A glutamate in a short loop, between a helix and a strand, sat at the centre of the site on the target, the iron dependent repressor from Ruminococcus. The binder was an antibody Fv. All structures and binding effects described here were predicted by computation, and none was measured in an experiment.

Target sequence: MLTEPQKKYLITIYLLGQNGERVRTTDIADYLHVAKASAVKMCKKLIAEELIIKEPYRQITLTQKGVSEANGLFTPCVIIQEHLVSKIGLTAEKAGEISMLIASCADEETVEQIVSYALSQK

Starting design: VH: QVQLVQSGAEVKKPGASVKVSCKASGYTFTDSFIHWVRQAPGQGLEWMGRIYALLGDTKYAPRLQDRVTMTRDTSTSTVYMELSSLRSEDTAVYYCARALITEDYTIDVWGQGTTVTVSS VL: DVVMTQSPLSLPVTLGQPASISCKSSQSLQGIYGDVSLNWFQQRPGQSPRRLIYKGSNRDSGVPDRFSGSGSGTDFTLKISRVEAEDVGVYYCMQDWYDPKTFGQGTRLEIK

The two are predicted to dock like this:
Amino acid sequence: MLTEPQKKYLITIYLLGQNGERVRTTDIADYLHVAKASAVKMCKKLIAEELIIKEPYRQITLTQKGVSEANGLFTPCVIIQEHLVSKIGLTAEKAGEISMLIASCADEETVEQIVSYALSQK
Amino acid sequence: QVQLVQSGAEVKKPGASVKVSCKASGYTFTDSFIHWVRQAPGQGLEWMGRIYALLGDTKYAPRLQDRVTMTRDTSTSTVYMELSSLRSEDTAVYYCARALITEDYTIDVWGQGTTVTVSS
Amino acid sequence: DVVMTQSPLSLPVTLGQPASISCKSSQSLQGIYGDVSLNWFQQRPGQSPRRLIYKGSNRDSGVPDRFSGSGSGTDFTLKISRVEAEDVGVYYCMQDWYDPKTFGQGTRLEIK
Repeated sequence: MLTEPQKKYLITIYLLGQNGERVRTTDIADYLHVAKASAVKMCKKLIAEELIIKEPYRQITLTQKGVSEANGLFTPCVIIQEHLVSKIGLTAEKAGEISMLIASCADEETVEQIVSYALSQK
Repeated sequence: QVQLVQSGAEVKKPGASVKVSCKASGYTFTDSFIHWVRQAPGQGLEWMGRIYALLGDTKYAPRLQDRVTMTRDTSTSTVYMELSSLRSEDTAVYYCARALITEDYTIDVWGQGTTVTVSS
Repeated sequence: DVVMTQSPLSLPVTLGQPASISCKSSQSLQGIYGDVSLNWFQQRPGQSPRRLIYKGSNRDSGVPDRFSGSGSGTDFTLKISRVEAEDVGVYYCMQDWYDPKTFGQGTRLEIK
């Protein structure tokens, strides 16, 4: 089972790597506002779960298992973010922060309930 | 050259434990997972588990998880597999096998095997 | 556990003729981008296993091009286009998507 920090990192790696962009451990640390050493340690834990590959020059790529896990977390994140923007009027940035918090911290059943509610509106 | 060299053959009594070593050379040990796979006489291959060389994180086959322990020593590039409460059905050749993180965790190189015989 | 079923279990082949080994999994081994988590190993008599094919169809370094892997989803095949005497041994498929990792029962290839 993935921990809350592991989910946060997976969502972040998935997001930063969109459009084929290279993702480095320093990019992850900067995005999450954590020390570089913390990002290195967490990436090693993701390797233990076989979810990422560490490439030369500190580059990170998701394995196919990693993409599968990240995509499952990211889909709720996007749905919740869209709801927060369209119905509550949050900025895209604040909605993104809150949706990541919900997707990484809440249990699967709670996230599903929130997503189901968001999809039922409109 | 990439090599996995295992410790020598063992003969054990039922109820004893065995500890097999696997020394890696020719590559960066901590960039790999080491799997353990066994093969009873005339039988197929059974995956026992694996260890991440850098952190020591393990995953074990559920059938064996109560009796198997894997450890490593990064200073000697060596992994160890210990199987306790031995039974005659544990008589097998035990293999270690490497999987590189950079090669998408696929097993590529095998050790020479260690014969463990459990008999009264 | 994911069950890997090989057929045939015994495969006598005339030298120079093709051979084909089937491996079926109880669960799909295919990821969302089409990659497969299916590997093939050869074990010659008295030797440890040797990797032939990884990720469904990628031939390992030093493996002759007469060996090929194919398949998707739950159905996979290892083909040898022209069997040579050195090909005698047991062939195993292995899935590495699910834990525990599991092997097929093995297919014994013999020259008849």

Numbering runs sequentially along each chain. The prefixes H: and L: mark the antibody's heavy and light chains, and unprefixed residues belong to the target.

That glutamate, Glu50, formed salt bridges with H:Arg50 and L:Lys101. On one side, CDR-H1 and CDR-H2 covered the helix carrying Lys44, Ile47 and Ala48, while CDR-H3 reached the strand at Ile52 and Ile53. On the other, the light chain met a second helix at Gln64, Lys65 and Val67. Each variant was compared with the working design, the best one up to that point.

H:Y52V + H:K59R was predicted to diminish binding sharply. H:Tyr52 had rested against Ile47 and Ala48, and H:Lys59 had paired with Glu49. The variant could not be placed reliably on the target. Since arginine keeps the charge, losing the aromatic ring seemed the likelier cause, though the mutations were not separated.

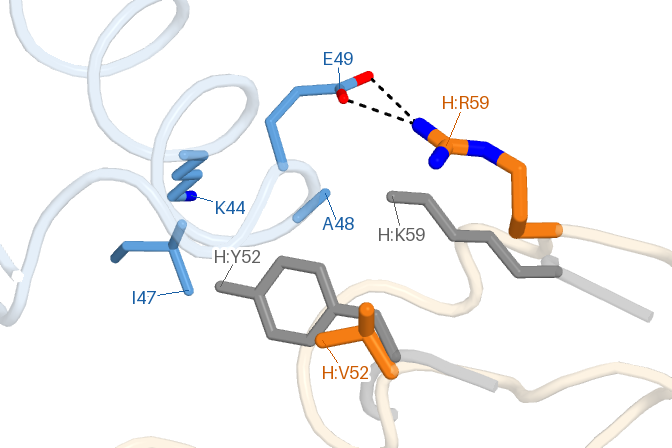
H:Y52V + H:K59R near Lys44, Ile47, Ala48 and Glu49, with old side chains gray, new ones orange and target residues blue. Throughout, dashed lines are the polar contacts of just the one model drawn; some don't hold up in repeat predictions, and the text doesn't count them.

H:Y52F + L:D35N + L:D96S scored far below the starting design. It removed the hydroxyl from the ring over Ile47 and Ala48 and neutralized two aspartates that made backbone hydrogen bonds to Gln64 and Lys65. No dependable complex emerged to show why such modest changes cost so much.

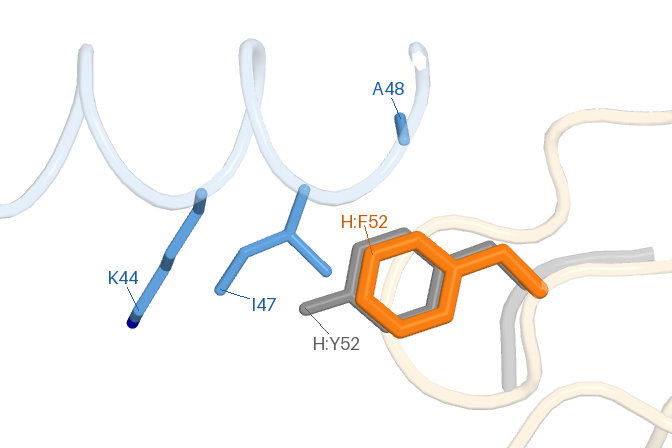
H:Y52F beside Lys44, Ile47 and Ala48.

With H:R50K + H:L55H, predicted affinity decreased steeply. H:Arg50 had engaged both Glu50 and the Ala48 backbone, while H:Leu55 lay against Lys44. Lysine may be unable to match arginine's spread of hydrogen bonds, but the new arrangement was uncertain and the histidine could also have contributed.

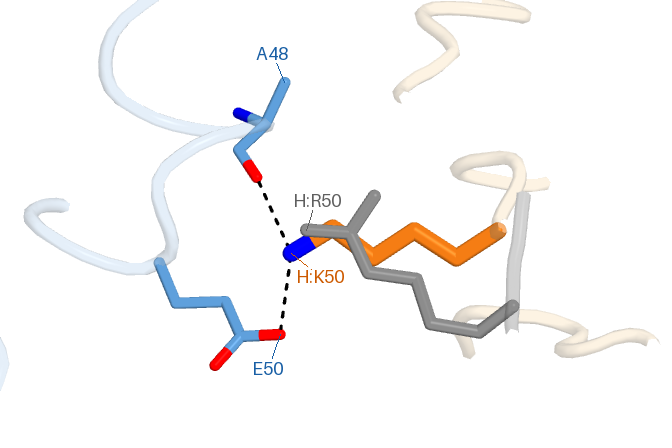
H:R50K with Ala48 and Glu50.

H:I101R + H:T102E greatly underperformed in silico. In CDR-H3, H:Ile101 had nestled against Ile47 and Ile53, and H:Thr102 had grazed Ile53. Placing two charges by this nonpolar patch was plausibly costly, although there was no trustworthy binding geometry to inspect.

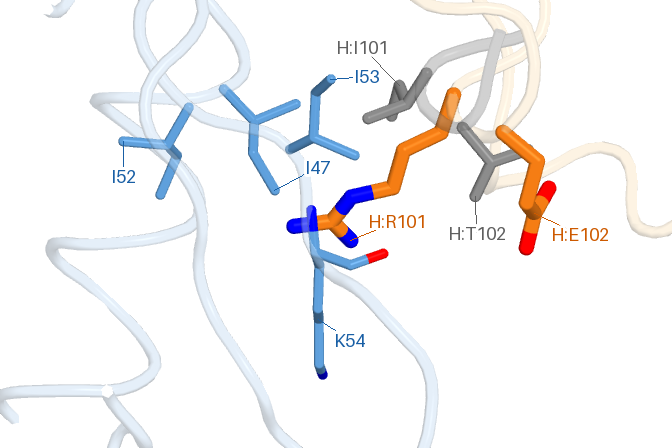
H:I101R + H:T102E near Ile47, Ile52, Ile53 and Lys54.

H:L54D was predicted to boost binding. The CDR-H2 leucine had simply leaned on Lys44, whereas aspartate kept that contact and added a salt bridge. A lysine offers both a hydrocarbon stem and a charged tip, and engaging the tip probably explained the gain. The mutation entered the working design.

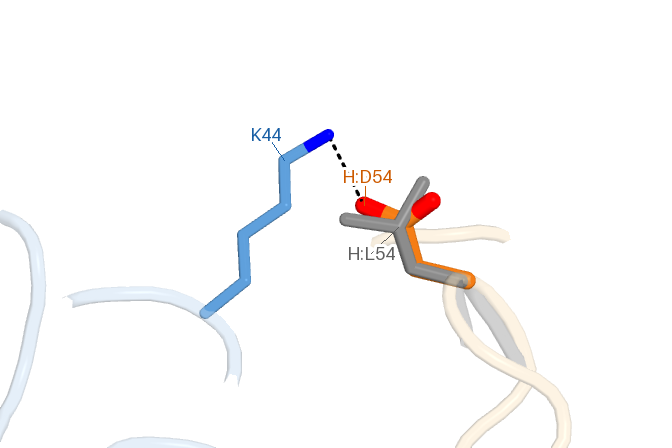
H:L54D next to Lys44.

H:Y52W + H:Y105K scored far below the new working design. It enlarged the ring over Ile47 and Ala48 and removed H:Tyr105, which had hydrogen-bonded to the backbones of Ile47 and Ile52 and touched Ile47, Glu50 and Thr63. Crowding or a poorly accommodated charge were possible causes, but the model settled on no convincing complex.

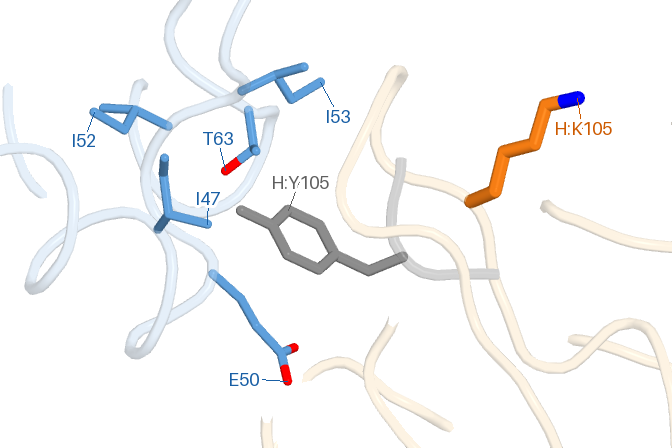
H:Y105K among Ile47, Glu50, Ile52, Ile53 and Thr63.

H:L55Y + H:K59Q + L:I32T was predicted to diminish binding greatly. H:Tyr55 retained the leucine's contacts with Lys44 and Lys45 and also reached Lys41. However, H:Gln59 lost the Glu49 salt bridge, and L:Thr32 gave up the isoleucine's packing against Val67 and Ser68. Those losses may have outweighed any benefit from the larger ring.

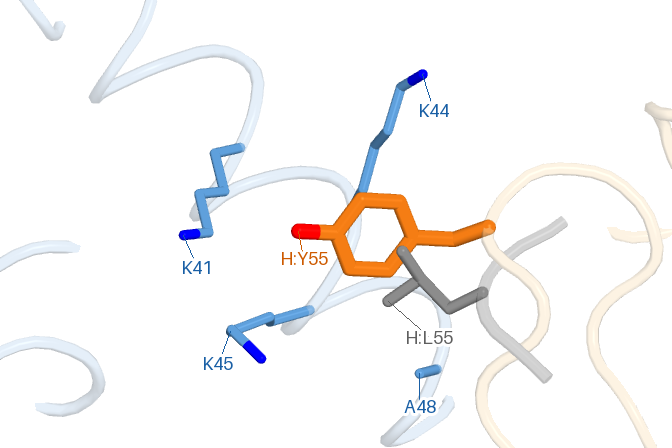
H:L55Y alongside Lys41, Lys44, Lys45 and Ala48.

For H:Y52R + L:D96E, predicted affinity decreased markedly, and the binding mode was left unresolved. L:Asp96 had only brushed Lys65 in the working design, so suspicion fell mainly on H:Arg52, which replaced aromatic packing against Ile47 and Ala48 with a positive charge near a lysine-rich helix.

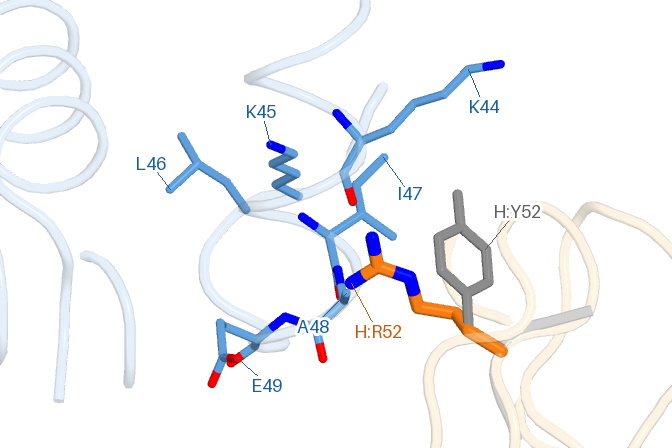
H:Y52R by the target segment from Lys44 to Glu49.

H:K59N underperformed in silico. The short, neutral asparagine made no lasting contact where lysine had paired with Glu49. Nearby, H:Asp57 gained a salt bridge to Lys45, and H:Arg50 took up packing against Glu50 as H:Phe33 lost it. Because this mutation came alone, it gave more direct grounds for thinking the Glu49 bridge mattered.

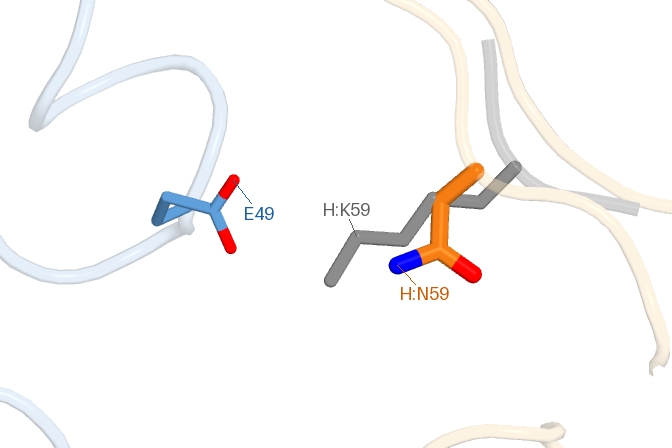
H:K59N opposite Glu49.

H:D57Y + L:Y33R outperformed the working design in silico, and both mutations were carried forward. The new side chains touched the same partners as the old, Ala48 and Val67 respectively, so local contacts did not explain the result. Elsewhere, L:Ile32 left Ser68, while Lys54 gained a salt bridge with H:Asp31 and both packing and a backbone-to-backbone hydrogen bond with H:Ile101. A better fit to the strand may have helped, but neither mutation could be credited alone.

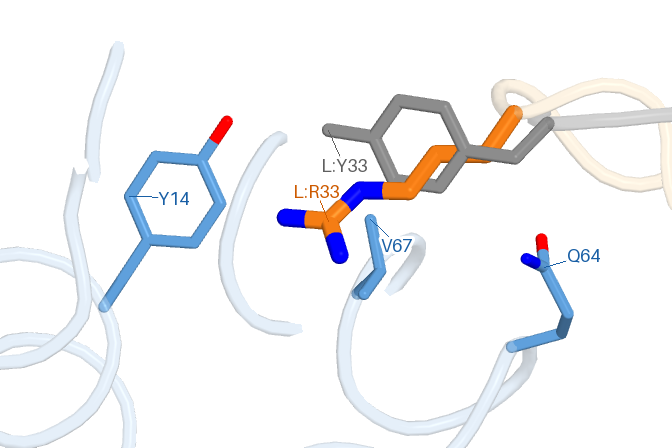
L:Y33R with Tyr14, Gln64 and Val67.

H:Y105L left predicted affinity essentially unchanged and was not adopted. Leucine gave up the tyrosine's hydrogen bonds to the Ile47 and Ile52 backbones, kept contact with Glu50 and exchanged Thr63 for Ile53. This suggested that nonpolar packing could stand in for those hydrogen bonds.

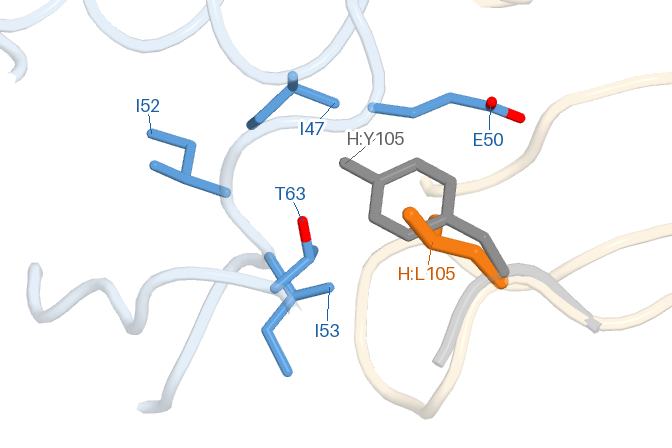
H:Y105L amid Ile47, Glu50, Ile52, Ile53 and Thr63.

H:Y52F + H:Y105F + L:V36I scored below the working design. H:Phe52 still covered Ile47 and Ala48, and L:Ile36, like the valine, stayed clear of the target. H:Phe105 lost the backbone hydrogen bonds but packed more widely, adding Ile47, Ile52 and Ile53. In the light chain, L:Ile32 shifted from Val67 to Ser68 and L:Asp96 lost its backbone bond to Lys65. The contacts singled out no one cause.

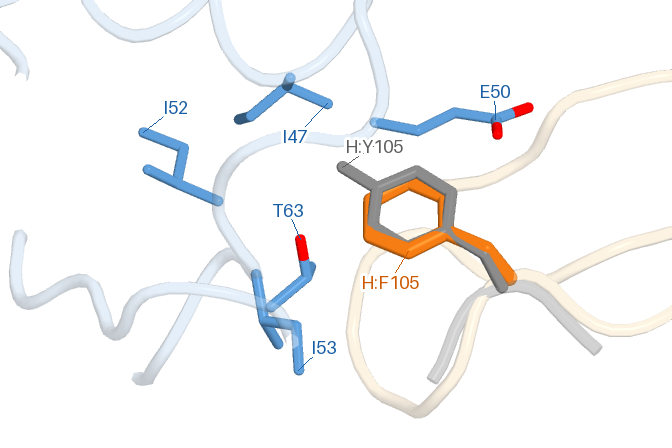
H:Y105F facing Ile47, Glu50, Ile52, Ile53 and Thr63.

H:E103D + L:K101R was predicted to diminish binding, although both charges were preserved. L:Arg101 still bridged to Glu50 and lay near the like-charged Lys65, while H:Asp103 lost a marginal contact with Ile53. Despite some new contacts elsewhere, the hydrogen bonds from H:Arg50 to Ala48 and from H:Ile101 to Lys54 disappeared, suggesting that altered side-chain lengths had disturbed the fit.

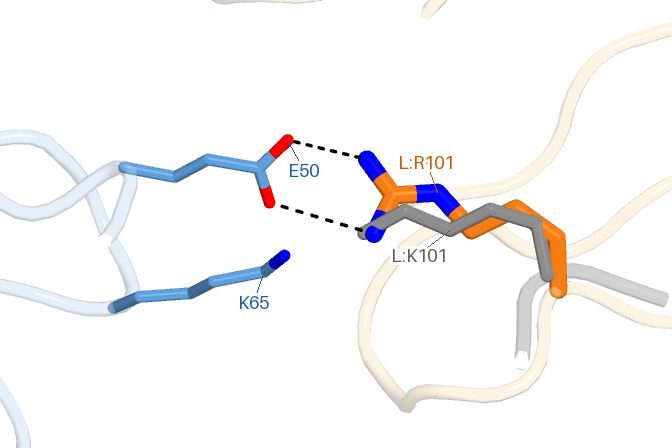
L:K101R near Glu50 and Lys65.

With L:R33V + L:K101Y, predicted affinity decreased drastically, and no credible complex was obtained. The mutations shortened the side chain against Val67 and replaced a salt-bridge partner of Glu50 with a bulky neutral ring. The lost charge pair was a plausible cause, but its effect was not isolated.

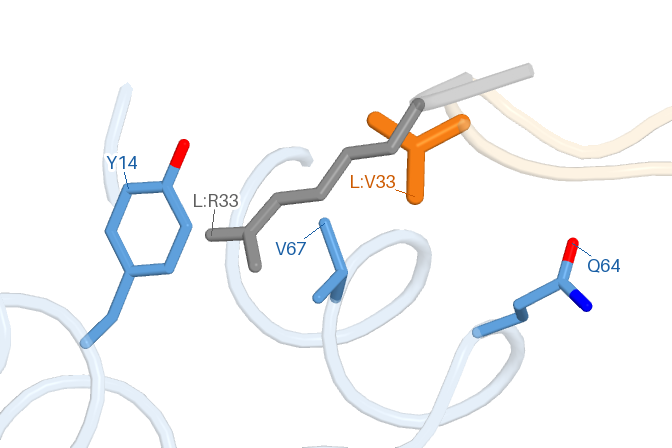
L:R33V beside Tyr14, Gln64 and Val67.

H:Y57S + H:Y105M + L:W97F scored above the working design, and all three mutations were kept. H:Ser57 only skimmed Ala48. H:Met105 packed against Ile47 and Glu50 without the tyrosine's hydrogen bonds. L:Phe97 stayed on Gln64 and Lys65 but lost the Ser68 contact and a backbone bond to Lys65. Meanwhile, H:Asp54 regained packing with Lys44, and L:Leu29 formed a backbone hydrogen bond to Gln64. The smaller side chains may together have let the loops settle better, since their own contacts did not account for the gain.

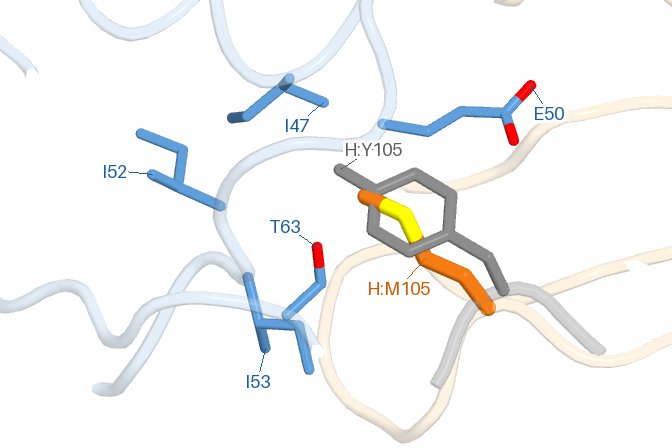
H:Y105M with Ile47, Glu50, Ile52, Ile53 and Thr63.

H:L55F + L:R33K + L:D99E underperformed in silico. H:Phe55 touched Lys45 as well as Lys44, but its neighbour H:Asp54 stopped packing against Lys44. L:Lys33 kept the Val67 contact. L:Glu99 lost the aspartate's salt bridge to Lys65 while remaining near Glu50, so it may have retained a repulsion without the offsetting attraction.

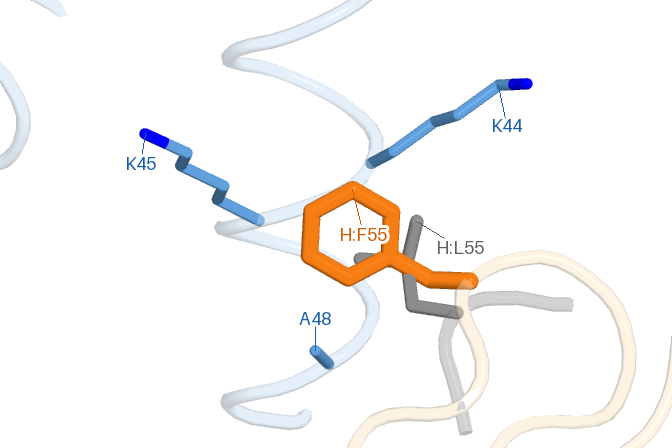
H:L55F next to Lys44, Lys45 and Ala48.

The best design overall therefore differed from the start by H:L54D + H:D57S + H:Y105M + L:Y33R + L:W97F. It far outperformed the starting design in silico, and its interface was modelled with confidence.

Final design: VH: QVQLVQSGAEVKKPGASVKVSCKASGYTFTDSFIHWVRQAPGQGLEWMGRIYADLGSTKYAPRLQDRVTMTRDTSTSTVYMELSSLRSEDTAVYYCARALITEDMTIDVWGQGTTVTVSS VL: DVVMTQSPLSLPVTLGQPASISCKSSQSLQGIRGDVSLNWFQQRPGQSPRRLIYKGSNRDSGVPDRFSGSGSGTDFTLKISRVEAEDVGVYYCMQDFYDPKTFGQGTRLEIK

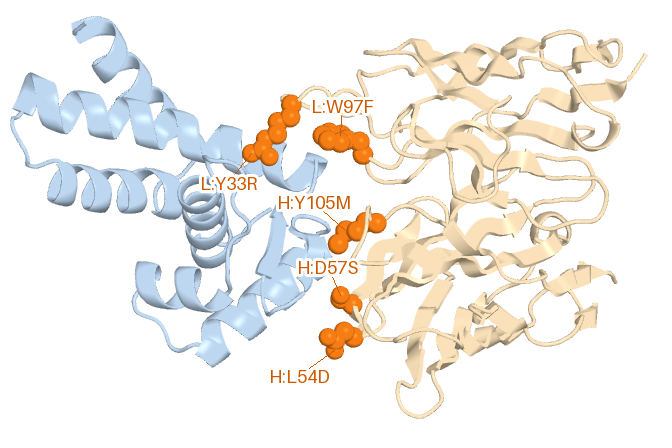
The whole final complex, with the target pale blue, the binder pale orange and the side chains that differ from the start as orange spheres.

Taken together, the predictions favored a nonpolar core ringed by matched charges. H:Phe33 and H:Tyr52 supplied aromatic cover for Ile47 and Ala48, and H:Ile101 and H:Met105 added hydrophobic packing on Ile47. Position H:105 needed neither a ring nor a hydroxyl. Basic side chains met the glutamates, with H:Arg50 and L:Lys101 at Glu50 and H:Lys59 at Glu49. Aspartates met the lysines, with H:Asp54 at Lys44, H:Asp31 at Lys54 and L:Asp99 at Lys65. Of these pairs, those at H:54 and H:59 had the support of single mutations. On the second helix, the favored design laid L:Phe97 against Gln64 and Lys65, and L:Ile32 and L:Arg33 against Val67.

The predictions disfavored variants that put charges at H:52, H:101 or H:105, removed a salt-bridge partner of Glu49 or Glu50, or placed a ring at H:55. Even conservative replacements of H:Arg50, H:Tyr52 and L:Lys101 appeared only in variants with lower predicted affinity. Most of these warnings came from combined mutations, so they apply more firmly to the combinations than to any single residue.